Biochemist: The target is a YkgJ family cysteine cluster protein from a Nitrospinota bacterium, possibly a single domain of it. Its sequence is: MPGSKADSRKRSKPKKGKSNLRVWKTPEQRRLEREAPQVIPMYKTNRERHLDEIQRWMDENLPPPDTPEWEALCTGCGKCCYDKVWEGDRLLLLTSACPYLEVETNRCRVYPERFEIEPMCLPIGPEIIEMGGLPEDCPYVENFPGYRGPKVVDKSLDEM

The starting design is an 87-residue minibinder: MRYLLELFVYYSEDRLFYRFQFLIDEDDYESAKEKAKDKAKELAKRRFGDFPNVSFVYFDGDYRDLYDKIRKTKGLMVLFGLKELKN

Where do they meet?

Structural biologist: All structures and outcomes here are computed, and none is measured. The binder's second strand pairs with the target's strand at W86, beside V85 and E87. Nearby, the binder reaches target L157 and M160. It also covers a target loop containing E118, P119 and M120, and touches the target's helices at R47, E127 and E130.

Biochemist: The first trial is L23→M, on the binder's second strand. The leucine rests against target V85, E87 and M160, and its backbone hydrogen-bonds with W86. Does the variant show enhanced predicted affinity over the starting design?

Structural biologist: No, diminished, and the model cannot place it reliably. Methionine is also hydrophobic, but it is unbranched and more flexible, so leucine's shape may be what suits this spot. The starting design remains the running best.

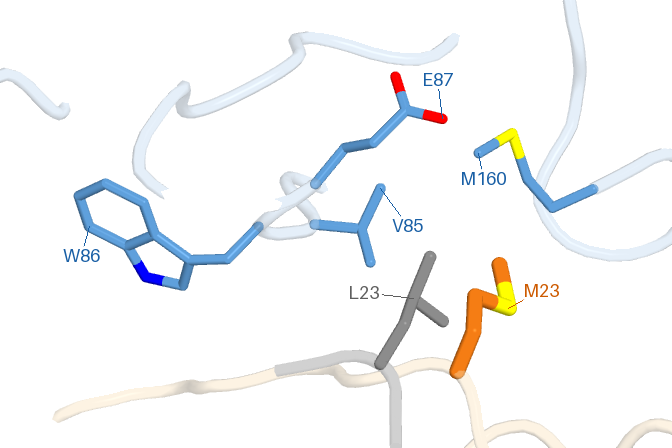
L23→M near target V85, W86, E87 and M160, with the old side chain gray, the new one orange and target residues blue. Dashes in these pictures mark polar contacts in a single prediction; the text goes by what most predictions agree on, which may be fewer bonds.

Biochemist: On the same strand, R19 lies against target M120. How would you classify the predicted effect of R19→E on affinity: enhancing, neutral or detrimental?

Structural biologist: Detrimental, so R19 stays. No dependable pose emerges. Target E118 and E127 make this region acidic, and a negative charge is plausibly unwelcome there.

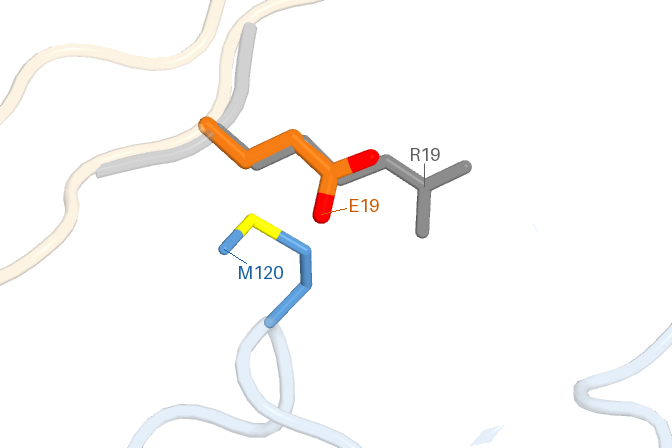
R19→E beside target M120, with the variant laid onto the earlier design's pose.

Biochemist: F17, also on that strand, touches target M120 too. Is the F17→K variant predicted to bind less well than the running best?

Structural biologist: No, it is predicted to bind better, and becomes the running best. The lysine hydrogen-bonds to the backbone of target F115 and C121 and lies along F115, P119 and L122. It probably helps by pairing a greasy stem with a tip that can donate hydrogen bonds, which phenylalanine lacks. The pose also moves: binder K83 gains a salt bridge to target D158, while binder R2 loses its packing against M160.

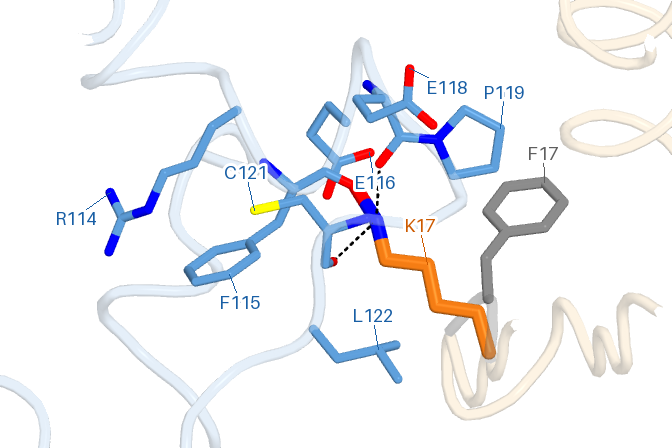
F17→K near target F115, P119, C121 and L122, with the old binder laid onto the new pose.

Biochemist: Next is Y18→F + F51→V. Y18, on the second strand, touches and hydrogen-bonds to target E127, while F51 sits in a loop with no lasting target contact. Do these substitutions leave the target more firmly bound in the model?

Structural biologist: No, the modelled hold is about as firm, and neither is kept. F18, lacking the hydroxyl, gives up E127 and meets target L122, while V51 stays clear. As the binder shifts, its F8 gains target P119, but its Y67 loses that contact, and its K17 and Y63 lose hydrogen bonds to F115 and E118. Gains and losses may roughly cancel.

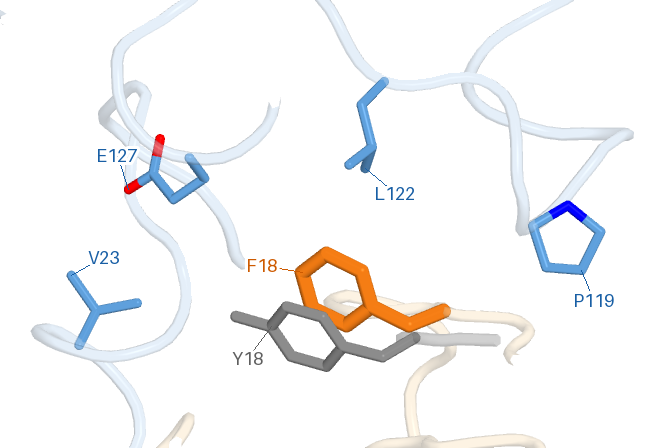
Y18→F with target V23, P119, L122 and E127.

Biochemist: Binder R46, in the first helix, only grazes target R47, and binder K83, on the fourth strand, has that salt bridge to D158. Is R46→D + K83→R worth pursuing for predicted binding?

Structural biologist: Yes, predicted binding improves, and both enter the running best. D46 makes no persistent contact, and R83 keeps the salt bridge. The pose adjusts, costing binder K17 and Y18 their hydrogen bonds to target F115 and E127. Removing a positive charge near target R47 could help, as could arginine's broader charged tip, but the contacts show no clear gain and neither substitution can be credited alone.

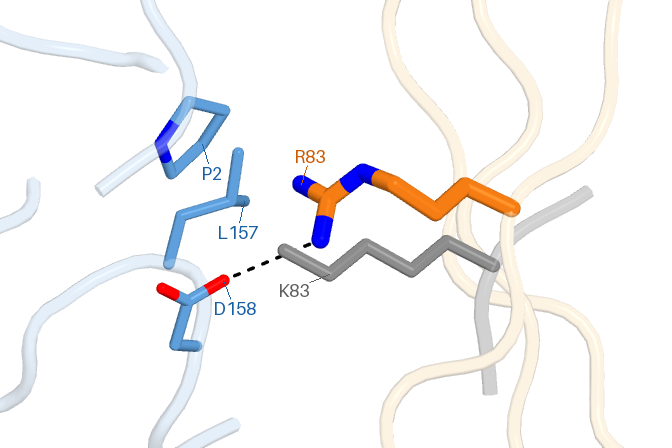
K83→R with target P2, L157 and D158.

Biochemist: Binder Q21, on the second strand, touches target V85 and pairs with the W86 backbone. Does Q21→K enhance predicted affinity over the running best?

Structural biologist: Yes, it is enhanced, and the lysine is carried forward. The pose shifts, but K21 retains both interactions and adds a salt bridge to target D83. The likely benefit is a positive charge that reaches the aspartate without disturbing the strand pairing.

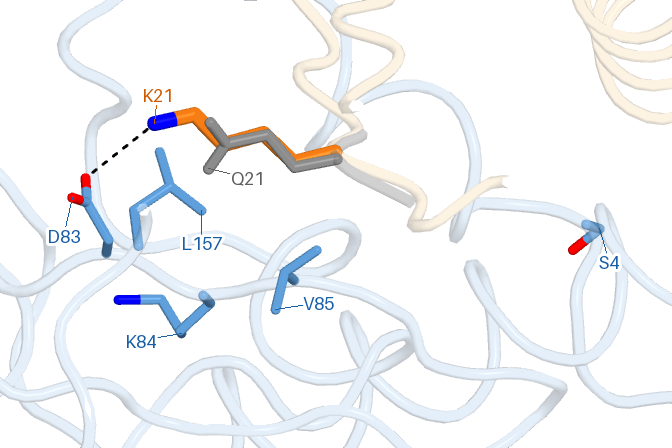
Q21→K with target D83, K84, V85 and L157.

Biochemist: E13 lies in a binder loop and has no regular contact with the target. Is E13→V predicted to be enhancing, neutral or detrimental?

Structural biologist: Neutral, so it is not adopted. Valine finds no partner either, which probably explains the result. Binder F51 picks up a contact with target V39, to no evident benefit.

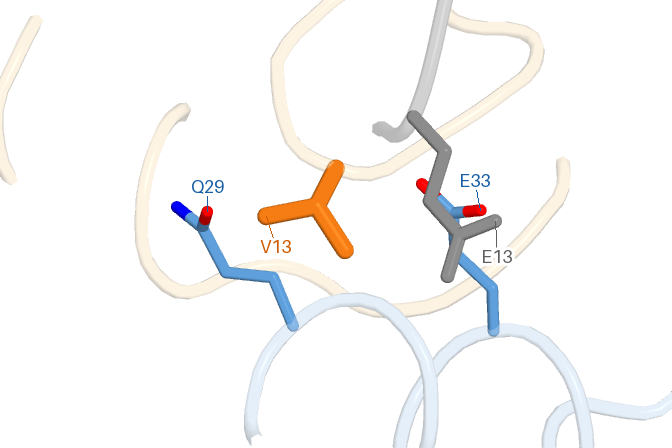
E13→V with target Q29 and E33, the old binder laid onto the new pose.

Biochemist: Back to binder L23, set among target V85, E87 and M160 and paired with W86. Is L23→G expected to bind less well than the running best?

Structural biologist: Yes, far less well in the prediction, and the complex has no trustworthy arrangement. Glycine removes the side chain and loosens the backbone, probably undermining both packing and pairing. Taken with the methionine result, this suggests the position needs bulk of a particular shape. Leucine stays.

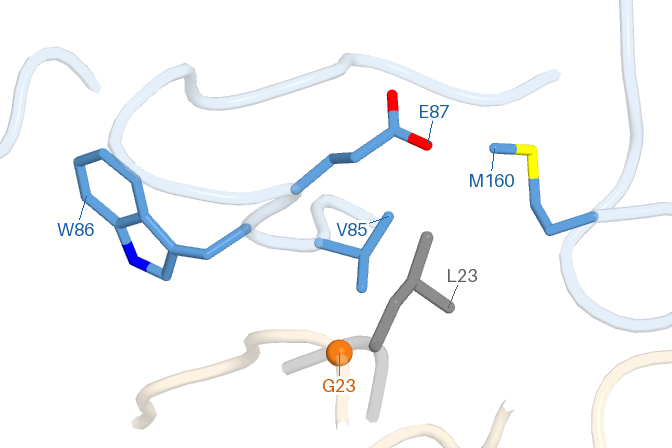
L23→G near target V85, W86, E87 and M160, with the variant laid onto the earlier design's pose.

Biochemist: L4, on the binder's first strand, leans on target L157. Does L4→N give a firmer modelled hold on the target?

Structural biologist: No, the modelled hold is much weaker, and the docking becomes uncertain, so L4 is retained. Asparagine is close to leucine in size but polar. It presumably spoils the hydrophobic contact, and might also unsettle the binder's sheet.

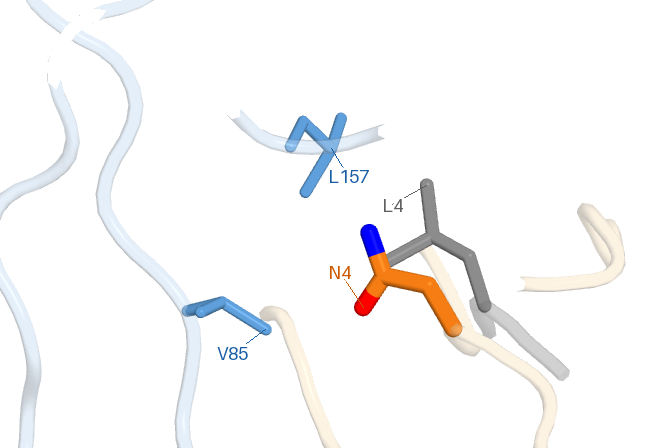
L4→N near target V85 and L157, with the variant laid onto the earlier design's pose.

Biochemist: Along that strand, R2 forms a salt bridge with target E87. Going by the predictions, is R2→Y worth pursuing?

Structural biologist: No, predicted binding is far worse, and R2 stays. The model settles on no convincing pose. Tyrosine cannot supply the positive charge, which suggests that the pairing with E87 helps anchor this end of the interface.

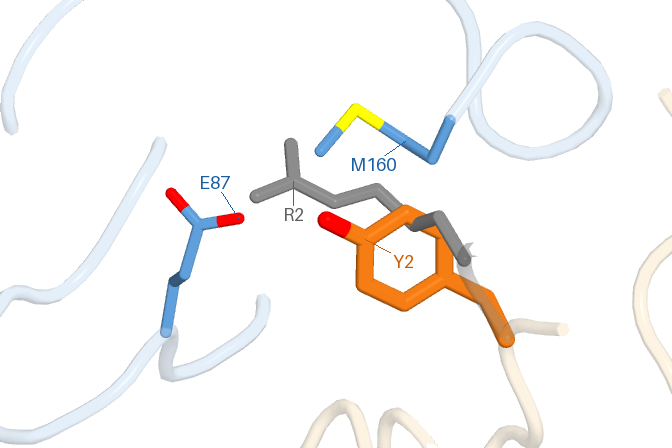
R2→Y with target E87 and M160.

Biochemist: Y63, in the binder's second helix, hydrogen-bonds to target E118 and sits against P119 and M120. Does Y63→I enhance predicted affinity?

Structural biologist: No, it is comparable, and the running best stands. The binder repositions, and isoleucine makes no sustained target contact. The contacts don't explain why that costs so little, but the tyrosine appears dispensable.

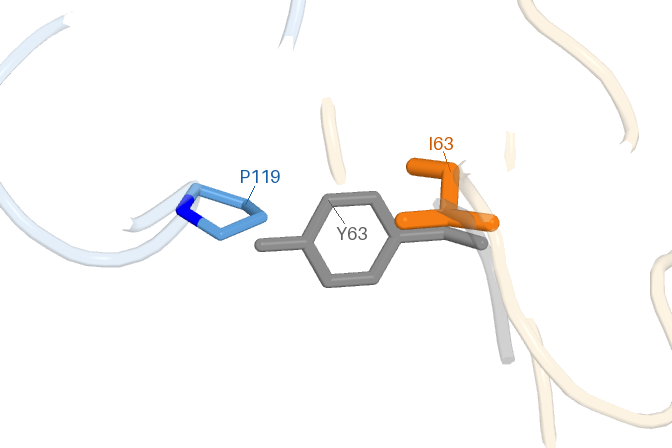
Y63→I near target P119, with the old binder laid onto the new pose.

Biochemist: Binder R15, on the second strand, has no stable target contact, and binder K86, in a loop, just brushes target D158. How do the predictions classify R15→K + K86→M?

Structural biologist: As neutral, and neither is carried forward. The pose moves, but neither new side chain engages the target. Both positions probably sit too far toward the periphery for these substitutions to matter.

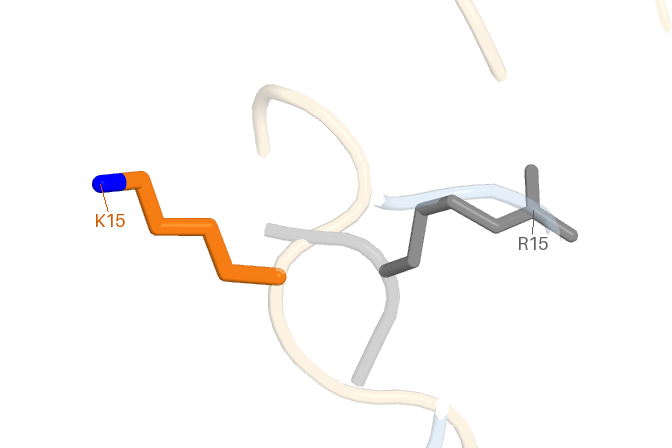
R15→K, with the old binder laid onto the new pose and no target residue close enough to draw.

Biochemist: Y11, on the binder's first strand, makes no consistent contact with the target. Is the Y11→N variant predicted to bind less well?

Structural biologist: No, about as well in the model, so Y11 is left in place. The pose changes, but asparagine also stays unengaged. The interface apparently does not depend on a ring here.

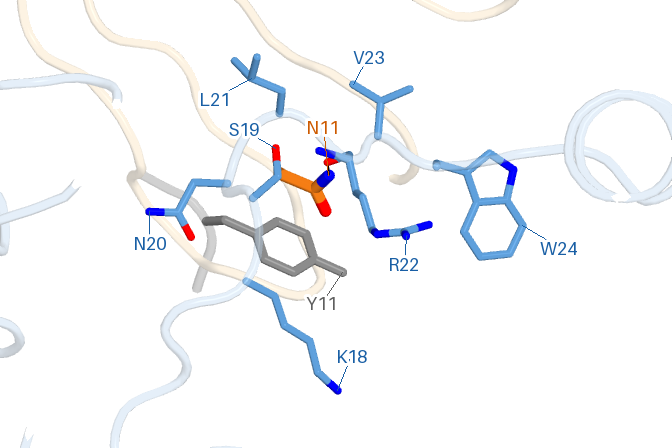
Y11→N with the target stretch from K18 to W24.

Biochemist: F20, on the binder's second strand, makes only glancing contact with target W86. Does F20→E leave the target more firmly bound in the prediction?

Structural biologist: Yes, it is predicted to be held more firmly, and this becomes the running best. Glutamate hydrogen-bonds to W86 and lies against both W86 and M131. Tryptophan's ring NH is a hydrogen-bond donor, so an acceptor on a flexible stem may suit it better than another ring. Binder R19 also gains a salt bridge to target E127, and binder Y63 now rests against E118, either of which could contribute.

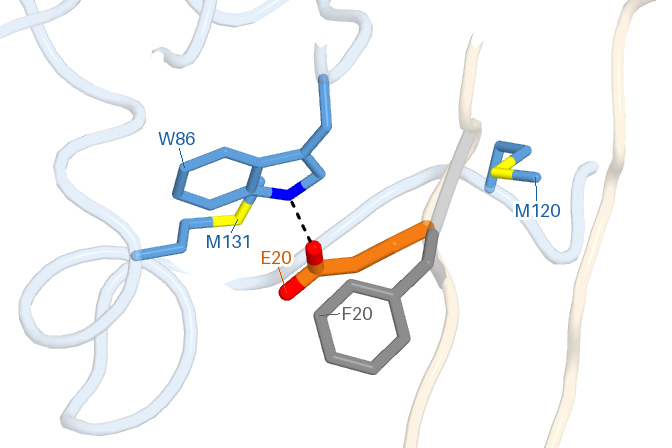
F20→E near target W86, M120 and M131, with the old binder laid onto the new pose.

Biochemist: Consider R19→H + R47→Y. Binder R19 now hydrogen-bonds to the backbone of target P119 and C121, touches M120 and L122, and holds E127 by a salt bridge and a backbone hydrogen bond. Binder R47, in the first helix, lies against the target's own R47, like charges together. Is this variant worth pursuing?

Structural biologist: Not for predicted binding, which is about unchanged, so neither is kept. H19 retains only M120, while Y47 still meets target R47, without the repulsion. In the shifted pose, binder Y18 gains target R47 and binder R83 regains its salt bridge to D158. Binder L16, D60 and D62 lose their contacts with target P119, N20 and S19, respectively. Relief of the repulsion may offset these losses, but the substitutions were not tested separately.

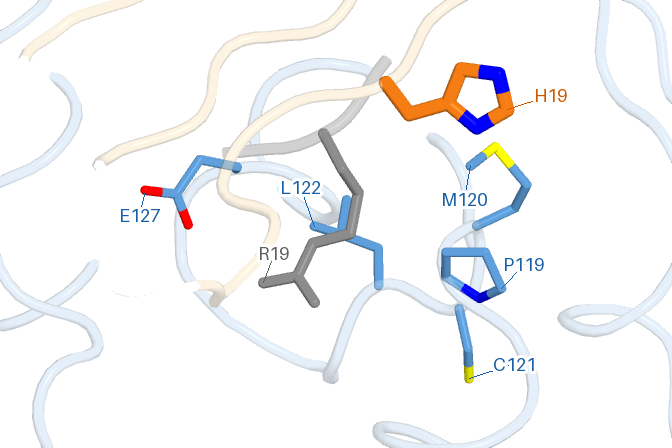
R19→H with target P119, M120, C121, L122 and E127.

Biochemist: Which design is best overall?

Structural biologist: The one carrying F17→K + F20→E + Q21→K + R46→D + K83→R. It is predicted to bind far better than the start, with a confidently modelled interface. Its sequence is: MRYLLELFVYYSEDRLKYREKFLIDEDDYESAKEKAKDKAKELAKDRFGDFPNVSFVYFDGDYRDLYDKIRKTKGLMVLFGLRELKN

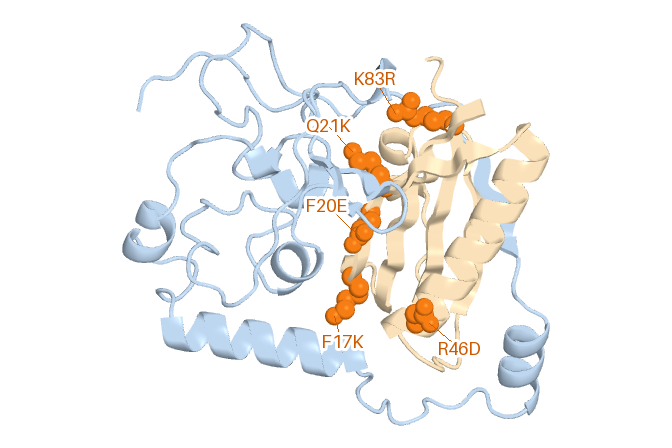
The final complex, with the target pale blue, the binder pale orange and side chains that differ from the start as orange spheres.

Biochemist: So what does this target want from a binder?

Structural biologist: The predictions favor a strand paired with target W86 through binder positions 21 and 23. Beside it, they favor leucine at 23 against V85 and M160, leucine at 4 against L157, and arginine at 2 for E87. Lysine at 21 suits target D83, and glutamate at 20 suits W86 and M131.

Near the target's P119 loop, lysine is favored over phenylalanine at 17, although its contacts do not persist in the final model. Arginine fits at 19, with histidine tolerated alongside R47→Y. D46 and R83 are supported only as a pair. The binder's third strand also pairs with target N20, R22 and W24, though no substitution probes it.

The predictions argue against methionine or glycine at 23, asparagine at 4, tyrosine at 2 and glutamate at 19. The substitutions tried at 11, 13, 15, 18, 51, 63 and 86 bring no predicted gain.